Designing a minibinder against a viral outer membrane protein

The target is a viral outer membrane protein, or possibly one domain of it: MVFSKHYENDEMNEKHPAIGVEIDNFSIVYTSKNSINKPSVQLAYSDTFYTYGIFDIGYRVGFMTGYRYGTKYANNRWYNGVDLGAGIAPLAAIDISVDTPIPSVKFVTSVTPVVTMFGLKIELW

The starting binder has 85 residues: LPFSFRERGREGGGSYLFIYFPKEFFAKILSKYIDENLLKSELDEAIEAAKNPNISSEERFPVGFIIARLIQLLSLIEEEKEKEN

Co-folded model of the target and the binder:
Amino acid sequence: MVFSKHYENDEMNEKHPAIGVEIDNFSIVYTSKNSINKPSVQLAYSDTFYTYGIFDIGYRVGFMTGYRYGTKYANNRWYNGVDLGAGIAPLAAIDISVDTPIPSVKFVTSVTPVVTMFGLKIELW
Amino acid sequence: LPFSFRERGREGGGSYLFIYFPKEFFAKILSKYIDENLLKSELDEAIEAAKNPNISSEERFPVGFIIARLIQLLSLIEEEKEKEN
């Protein structure tokens, strides 16, 4: 059951360095270590739906890799969450960005049921 | 509800680069480049907005997310300050 996995040990791997691009409404994000310490690619549709002052709120929905059922990720811990086949799991995230003094740069927090990711969002145009 | 989500009108099409950091590294960047007093002011404004009984249901959910993120960001800054002492 996906919910039991998502609420057990929050932040299985708390260190999620990643890099990605979003072009129009589509994004691809790569990380070398996901929540179970495996390489992962996320593919998503994204859009911003709310702006309040220095904040923008958006969503990303799609798929992520590297979540193969039964993968050992810690001593006596195996991944028993969602695996739609070949280690592909559904992705749903809320992105919250905060303006910085540099107009093209924003802080971003991406919140998923499994982990919260922190980083920078840099406008390319 | 076609425009209730665009009261400020800042949203436009675009292309972005995302770079995500470990939480500890993000906290260092956050504490160096964002004024903590600005975040506290924004938190007070968001809390006051959440207290408004006339806030629409479509704004109530995003305001809650903003409050939660502000609390989280301020916590990261405080943790970073404690490491430096």
């Amino acid at each position: 059951m996906v919910f039991s996995k998502h609420y057990e040990n929050d932040e299985m791997n708390e260190k999620h360095p990643a890099i990605g691009v979003e072009i129009d409404n589509f994004s691809i994000v790569y990380t070398s270590k996901n929540s179970i310490n495996k390489p992962s690619v996320q593919l998503a549709y994204s859009d911003t739906f709310y702006t309040y002052g220095i904040f923008d709120i958006g969503y990303r929905v799609g798929f992520m890799t590297g979540y193969r059922y039964g993968t050992k990720y810690a001593n006596n811990r195996w991944y028993n969450g969602v695996d739609l086949g070949a280690g592909i799991a559904p992705l749903a995230a809320i992105d919250i960005s905060v303006d910085t003094p540099i107009p093209s740069v924003k802080f971003v927090t991406s919140v998923t049921p499994v982990v919260t990711m922190f980083g920078l969002k840099i406008e390319l145009w | 509800l076609p425009f209730s989500f665009r009261e400020r009108g800042r949203e436009g099409g675009g292309s972005y680069l995302f770079i995500y950091f470990p939480k500890e590294f993000f906290a260092k960047i956050l504490s160096k480049y964002i004024d903590e007093n600005l975040l506290k002011s924004e938190l007070d404004e968001a809390i006051e907005a959440a207290k408004n009984p006339n806030i629409s249901s479509e704004e109530r959910f995003p305001v809650g997310f903003i409050i939660a993120r502000l609390i989280q960001l301020l916590s990261l800054i405080e943790e970073e300050k404690e490491k430096e002492n």

All structures and binding outcomes here are computer predictions, not measurements.

Q: The first mutant changes binder tyrosine 16 to histidine, phenylalanine 26 to tryptophan and leucine 73 to phenylalanine. Tyr16 lies against target Glu22, Lys121 and Glu123, Phe26 against target Phe107, Phe118 and Gly119, and Leu73 grazes target Val98. What happens?

A: Predicted affinity decreases, and the binder cannot be placed reliably. Larger rings at 26 and 73 may crowd the interface, but no substitution can be singled out.

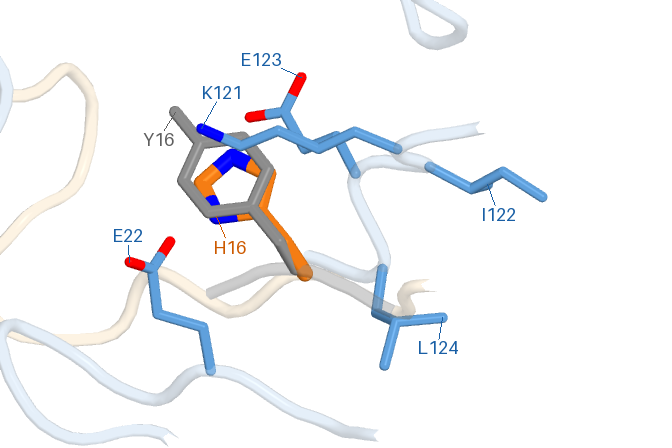
Binder tyrosine 16 to histidine near target Glu22, Lys121 and Glu123, with the old side chain gray, the new one orange and target residues blue. Only one of the repeated predictions is pictured each time, with dashes for its possible hydrogen bonds; the discussion ignores those that don't recur across predictions.

Q: Binder Tyr20 sits in a strand, contacts target Ala18, Val29, Met117 and Phe118, and hydrogen-bonds to target Ser110. What does tyrosine 20 to alanine do?

A: The predicted effect is negative, and the binding pose becomes uncertain. A methyl group probably leaves this largely hydrophobic site unfilled.

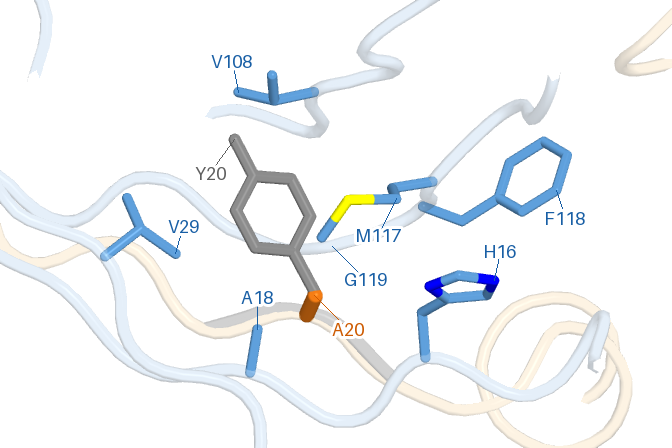
Binder tyrosine 20 to alanine, with target Ala18, Val29, Met117 and Phe118.

Q: Binder Phe26, in the first helix, and Ile34, in the following loop, both touch target Phe107. How does phenylalanine 26 to isoleucine fare alongside isoleucine 34 to arginine?

A: This mutant scores far below the parent sequence, still the starting design, and yields no dependable pose. Losing a ring or bringing a charge to this nonpolar patch could each be responsible.

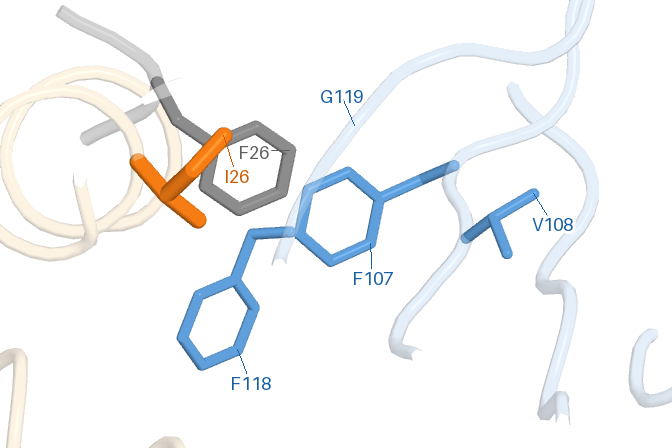
Binder phenylalanine 26 to isoleucine, with target Phe107, Phe118 and Gly119.

Q: Binder Lys23 rests on target Phe118 and binder Glu59 on target Tyr50, while Val63 has no consistent partner. What follows from lysine 23 to leucine, glutamate 59 to tyrosine and valine 63 to leucine?

A: Predicted affinity decreases sharply. With the pose unresolved, there are no contacts to explain why, and the starting design remains the parent sequence.

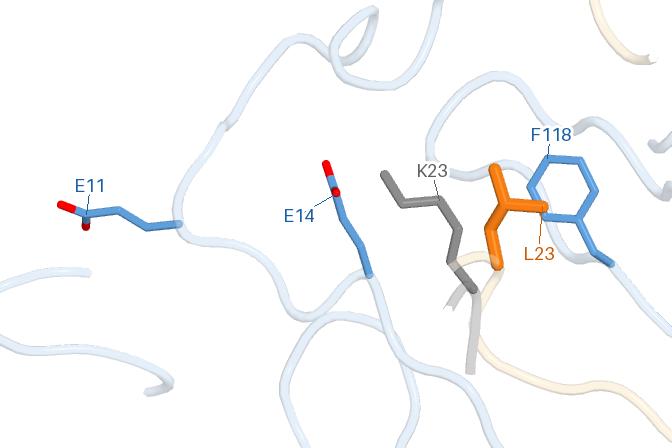
Binder lysine 23 to leucine, with target Glu11, Glu14 and Phe118.

Q: In the binder's third helix, Arg69 meets target Ile96 and Thr109, and Leu70 meets target Phe55. What about arginine 69 to tryptophan with leucine 70 to isoleucine?

A: The predicted effect is positive, and both substitutions are carried forward. Trp69 spreads across target Phe55, Ile96, Ser97 and Val98 and hydrogen-bonds to Thr109, while Ile70 stays on Phe55. A broad ring plausibly suits this mostly nonpolar surface better than a charged chain, though its share is not isolated.

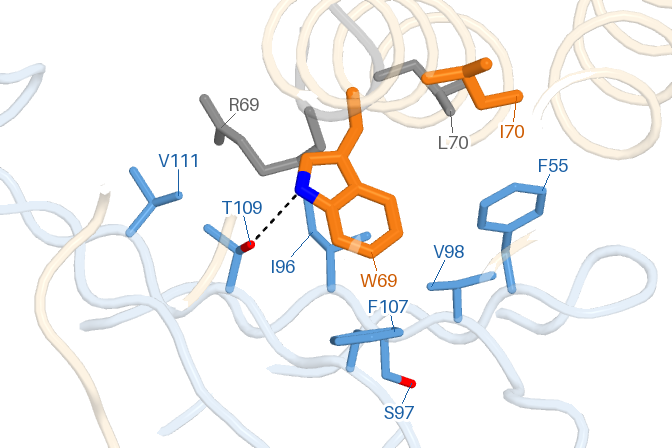
Binder arginine 69 to tryptophan and leucine 70 to isoleucine, with target Phe55, Ile96, Val98 and Thr109.

Q: Binder Ser15 pairs its backbone with target Leu124, Tyr20 hydrogen-bonds to target Ser110, and Val63 brushes target Tyr50. How do serine 15 to asparagine, tyrosine 20 to phenylalanine and valine 63 to leucine fare?

A: Predicted affinity increases, making this the parent sequence. Asn15 adds contact with target Ile23 and Trp125 and a hydrogen bond to the Asp24 backbone. Phe20 fills the same site without a hydroxyl, and Leu63 reaches target Tyr52. The extra reach at 15 and 63 may account for the gain.

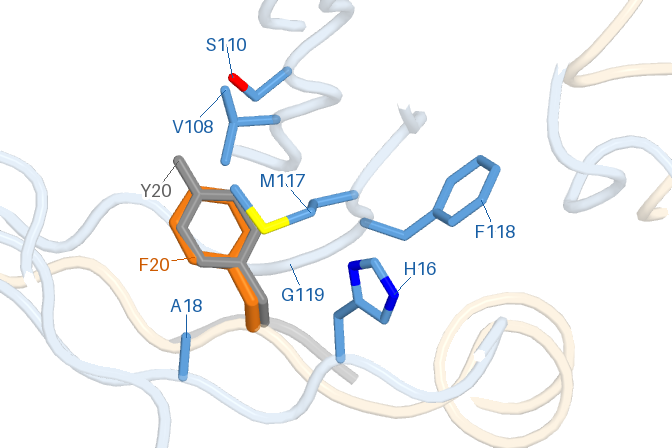
Binder tyrosine 20 to phenylalanine, with target Ala18, Ser110, Met117 and Phe118.

Q: Binder Ile19 pairs its backbone with target Leu120, Tyr33 skims target Pro101 and Phe107, and Glu45 skims target Tyr52. What comes of isoleucine 19 to phenylalanine, tyrosine 33 to valine and glutamate 45 to phenylalanine?

A: The predicted effect is neutral, and the parent sequence stands. Phe19 gains target Ile19 and Ile122, Val33 settles on target Thr100 and Phe107, and Phe45 remains marginal. Binder Leu17 loses its packing against Ile122, so contact may simply be redistributed.

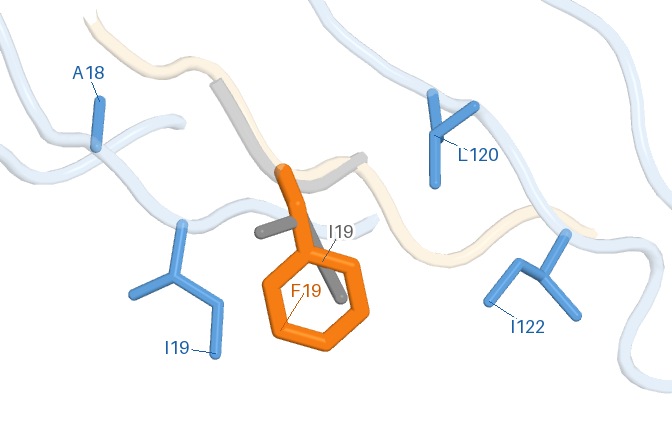
Binder isoleucine 19 to phenylalanine, with target Ile19, Leu120 and Ile122.

Q: Binder Pro62, in the third helix, touches target Tyr50. What does proline 62 to leucine do alone?

A: It scores above the parent sequence and is kept. Leu62 holds Tyr50 and extends to target Phe49 and Ile57, while binder Phe65 gains target Ile96. The longer side chain likely fills this hydrophobic patch better, and removing proline may also steady the helix.

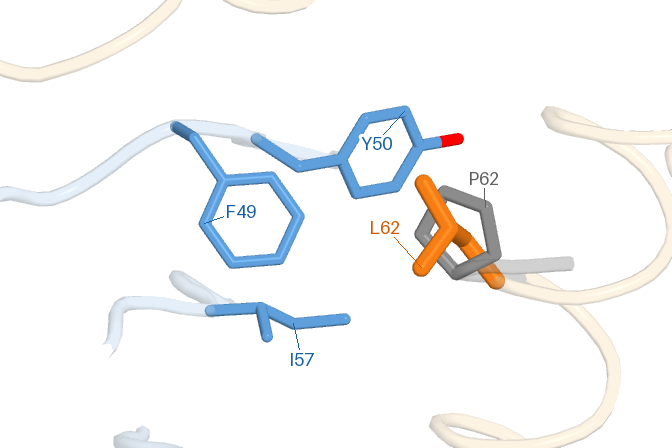
Binder proline 62 to leucine, with target Phe49, Tyr50 and Ile57.

Q: Binder Phe20 contacts target Ala18, Val108, Ser110, Met117 and Phe118. What is the effect of phenylalanine 20 to tyrosine?

A: Predicted affinity is about unchanged, so Phe20 stays. Tyrosine restores the hydrogen bond to Ser110 but lets go of Val108. Taken with the alanine mutant, this suggests that the ring matters and the hydroxyl is optional.

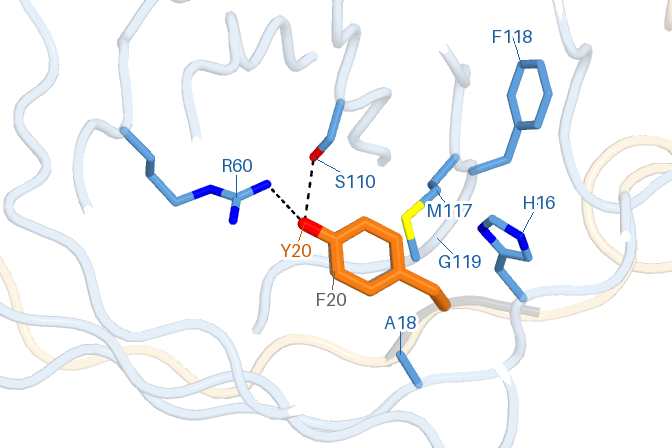
Binder phenylalanine 20 to tyrosine, with target Ala18, Ser110, Met117 and Phe118.

Q: Binder Arg8 grazes target Thr51, Leu17 nestles among target Ile19, Ile122 and Leu124, and Phe18 covers target Gly20, Glu22 and Lys121. What happens with arginine 8 to tyrosine, leucine 17 to glutamine and phenylalanine 18 to glutamate?

A: The mutant scores below the parent sequence. Tyr8 finds no lasting partner, and Gln17 stops packing against the target isoleucines. Glu18 forms a salt bridge with target Arg60 but sits near target Glu22 and Asp95. Lost hydrophobic contact and charge repulsion may both contribute, even though the backbone pairing survives.

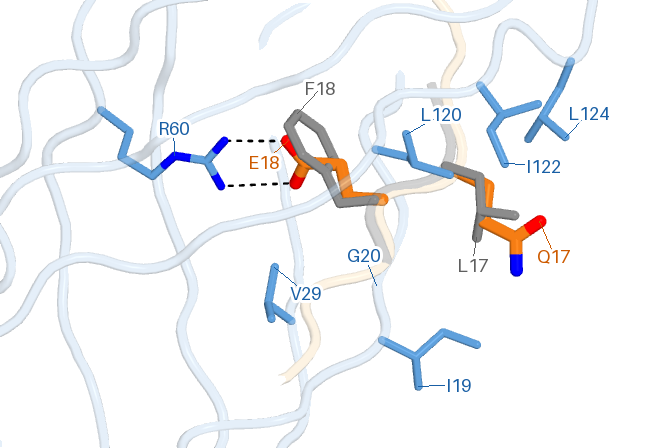
Binder phenylalanine 18 to glutamate and leucine 17 to glutamine, with target Ile19, Arg60, Ile122 and Leu124.

Q: Binder Phe3 leans on target Tyr50, Gly12 just reaches target Asp47, and Phe20 sits beside target Met117 and Phe118. How do phenylalanine 3 to threonine, glycine 12 to leucine and phenylalanine 20 to tyrosine compare?

A: They score level with the parent sequence and are not adopted. Neither Thr3 nor Leu12 holds on to the target, suggesting that these loop positions contribute little. Tyr20 hydrogen-bonds to target Arg60 and Ser110, again without evident benefit.

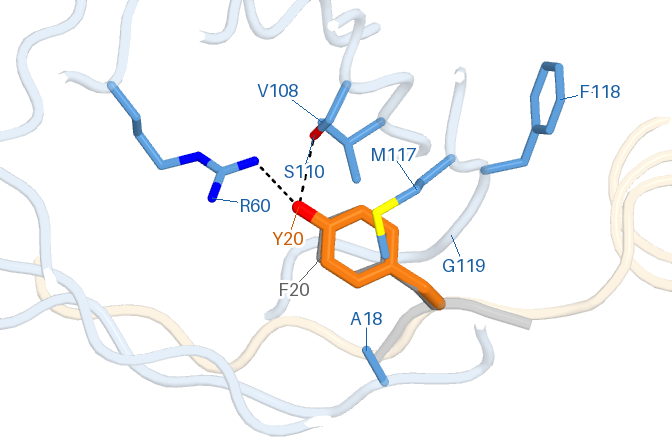
Binder phenylalanine 20 to tyrosine, with target Arg60, Ser110, Met117 and Phe118.

Q: Binder Leu1 has no regular contact, Phe18 lies over target Gly20, Glu22 and Lys121, and Phe21 over target Gly119 and Leu120. What follows from leucine 1 to glutamine, phenylalanine 18 to tyrosine and phenylalanine 21 to methionine?

A: Predicted affinity increases, and all three enter the parent sequence. Gln1 stays free, Met21 preserves the old contacts, and Tyr18 adds a hydrogen bond to Glu22. A hydroxyl plausibly suits this charged neighbourhood, though no mutant tests it separately.

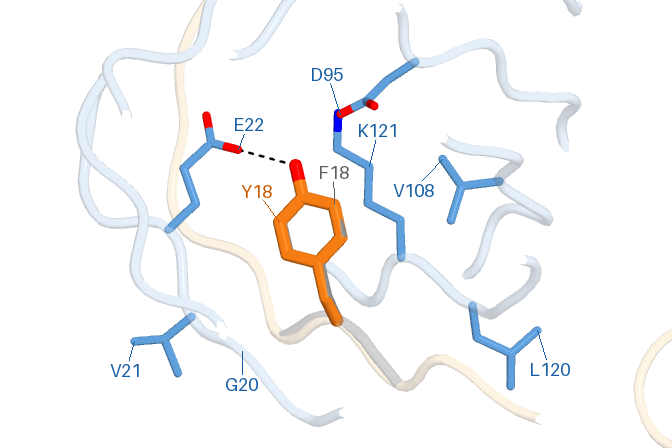
Binder phenylalanine 18 to tyrosine, with target Gly20, Glu22 and Lys121.

Q: Binder Glu59 now hydrogen-bonds to target Tyr50, and Leu63 presses on target Tyr52. What about glutamate 59 to methionine with leucine 63 to valine?

A: The predicted effect is negative. Met59 touches Tyr50 without the hydrogen bond, and the shorter Val63 falls away from Tyr52. Either loss could weaken the helix's modelled hold on these rings.

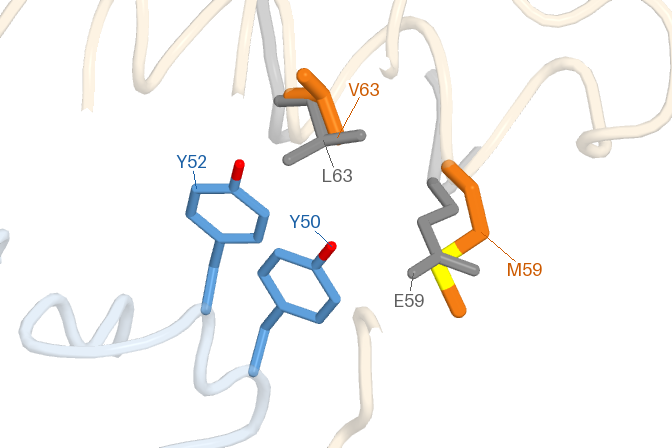
Binder glutamate 59 to methionine and leucine 63 to valine, with target Tyr50 and Tyr52.

Q: Binder Tyr16 spans target Glu22 and Lys121 to Glu123, Ile34 touches target Phe107, and Glu59 bonds to target Tyr50. How do tyrosine 16 to histidine, isoleucine 34 to methionine and glutamate 59 to leucine fare?

A: Predicted affinity holds roughly steady, and the parent sequence is retained. His16 hydrogen-bonds to Glu22, Met34 adds target Val98, and Leu59 keeps only nonpolar contact with Tyr50. Unless these changes offset each other, the hydrogen bond at 59 is dispensable, which points to Val63 in the previous mutant. Histidine at 16 also appears tolerable here, unlike the combination that first contained it.

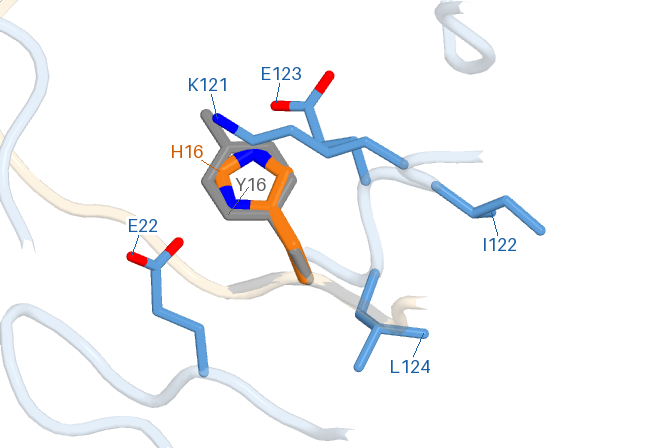
Binder tyrosine 16 to histidine, with target Glu22, Lys121, Ile122 and Glu123.

Q: Binder Gly14 pairs its backbone with target Asp24, Glu59 bonds to target Tyr50, and Leu62 contacts target Phe49, Tyr50 and Ile57. What comes of glycine 14 to lysine, glutamate 59 to lysine and leucine 62 to valine?

A: Predicted affinity decreases. Lys14 trades its backbone bond for a salt bridge to target Glu123, Lys59 leaves Tyr50, and Val62 no longer reaches Phe49. Thinner coverage of the aromatic patch is a likely contributor, consistent with the earlier gain from Leu62.

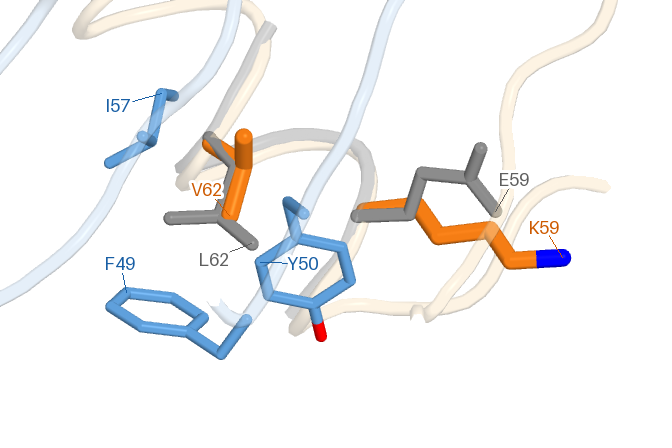
Binder leucine 62 to valine and glutamate 59 to lysine, with target Phe49, Tyr50 and Ile57.

Q: Binder Arg10, in a loop, lies near the similarly charged target Lys106. What does arginine 10 to glutamate do?

A: The predicted effect is negligible, and Arg10 stays. Glu10 makes no persistent contact, so this probably flexible loop seems indifferent to the charge.

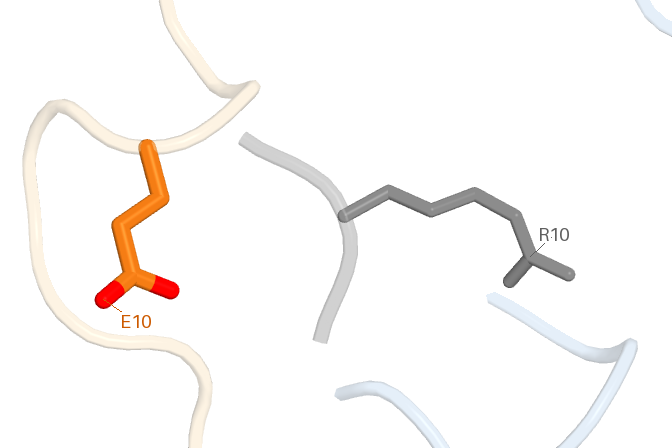
Binder arginine 10 to glutamate, with the old binder overlaid on the new pose and no target residue near enough to draw.

Q: Binder Tyr16 lies across target Glu22 and Lys121 to Glu123, Leu17 among target Ile19, Ile122 and Leu124, and Ile70 on target Phe55. What happens with tyrosine 16 to arginine, leucine 17 to tyrosine and isoleucine 70 to leucine?

A: This mutant scores far below the parent sequence. Arg16 forms salt bridges with both glutamates but loses Ile122. Tyr17 leaves the target isoleucines for Val21, keeping Leu124, while Leu70 still meets Phe55. As with glutamine at 17, lost packing against the isoleucines may be costly, although neither mutant isolates that position.

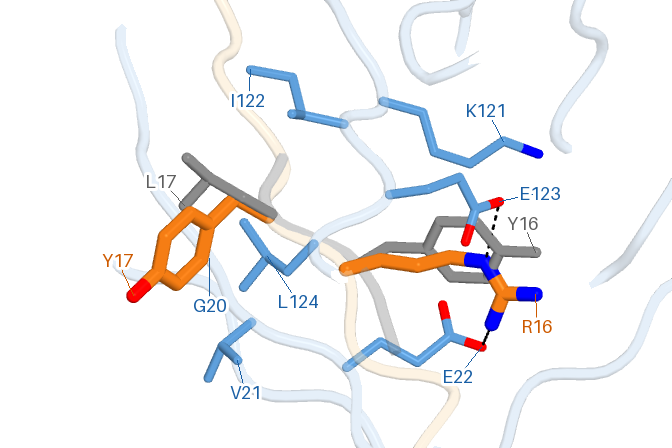
Binder tyrosine 16 to arginine and leucine 17 to tyrosine, with target Val21, Glu22, Ile122 and Glu123.

Q: Binder Phe5 touches target Phe49 and Tyr50, Leu30 touches target Phe107, and Ile70 touches target Phe55. How do phenylalanine 5 to tyrosine, leucine 30 to methionine and isoleucine 70 to threonine fare?

A: They score about even with the parent sequence, which is retained. Tyr5 only grazes target Thr51, while Met30 and Thr70 keep their partners. These positions appear fairly permissive.

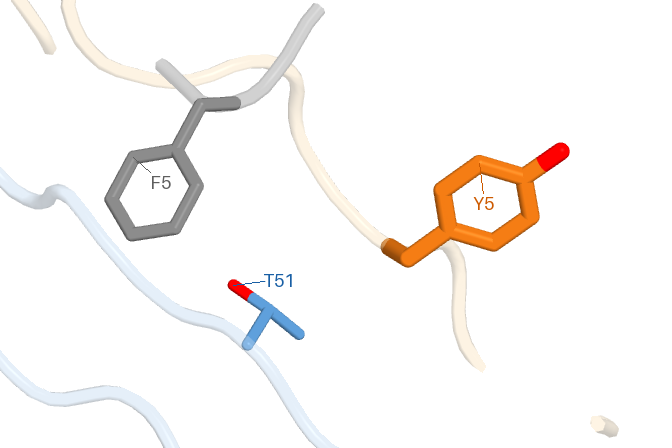
Binder phenylalanine 5 to tyrosine beside target Thr51, with the old binder overlaid on the new pose.

The best design is the mutant that introduced Gln1, Tyr18 and Met21, and it also carries Asn15, Phe20, Leu62, Leu63, Trp69 and Ile70. It scores far above the start in predicted binding, with a confidently modelled interface.

Its sequence is: QPFSFRERGREGGGNYLYIFMPKEFFAKILSKYIDENLLKSELDEAIEAAKNPNISSEERFLLGFIIAWIIQLLSLIEEEKEKEN

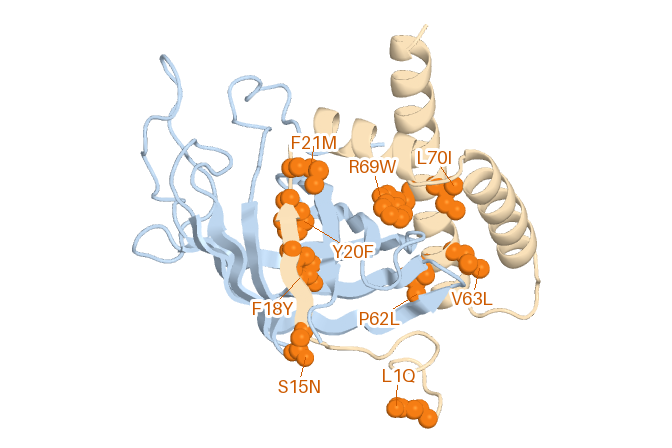
The whole final complex, with the target pale blue, the binder pale orange and side chains that differ from the start as orange spheres.

Against this target, the predictions favor a binder segment from 14 to 21 whose backbone pairs with target residues 18 to 24 and 118 to 124. Along it, they favor an aromatic ring at binder position 20, either phenylalanine or tyrosine. With less certainty, since these changed in groups, they favor asparagine at 15, tyrosine or histidine at 16, leucine at 17 and tyrosine at 18.

On the binder's helices, the predictions favor hydrophobic side chains with enough reach: leucine at 62 for target Phe49, Tyr50 and Ile57, probably leucine at 63 for target Tyr52, and probably tryptophan at 69 for the surface around target Ile96. Binder Phe26 and a nonpolar residue at 34 are worth keeping against target Phe107.

The predictions argue against alanine at binder position 20 and, more tentatively, against valine at 62 or 63, glutamine or tyrosine at 17 and an acid at 18. Every mutant that gains a salt bridge at a substituted position also gives up other contacts and scores below its parent sequence, while the binder's opening loop appears to offer little to gain.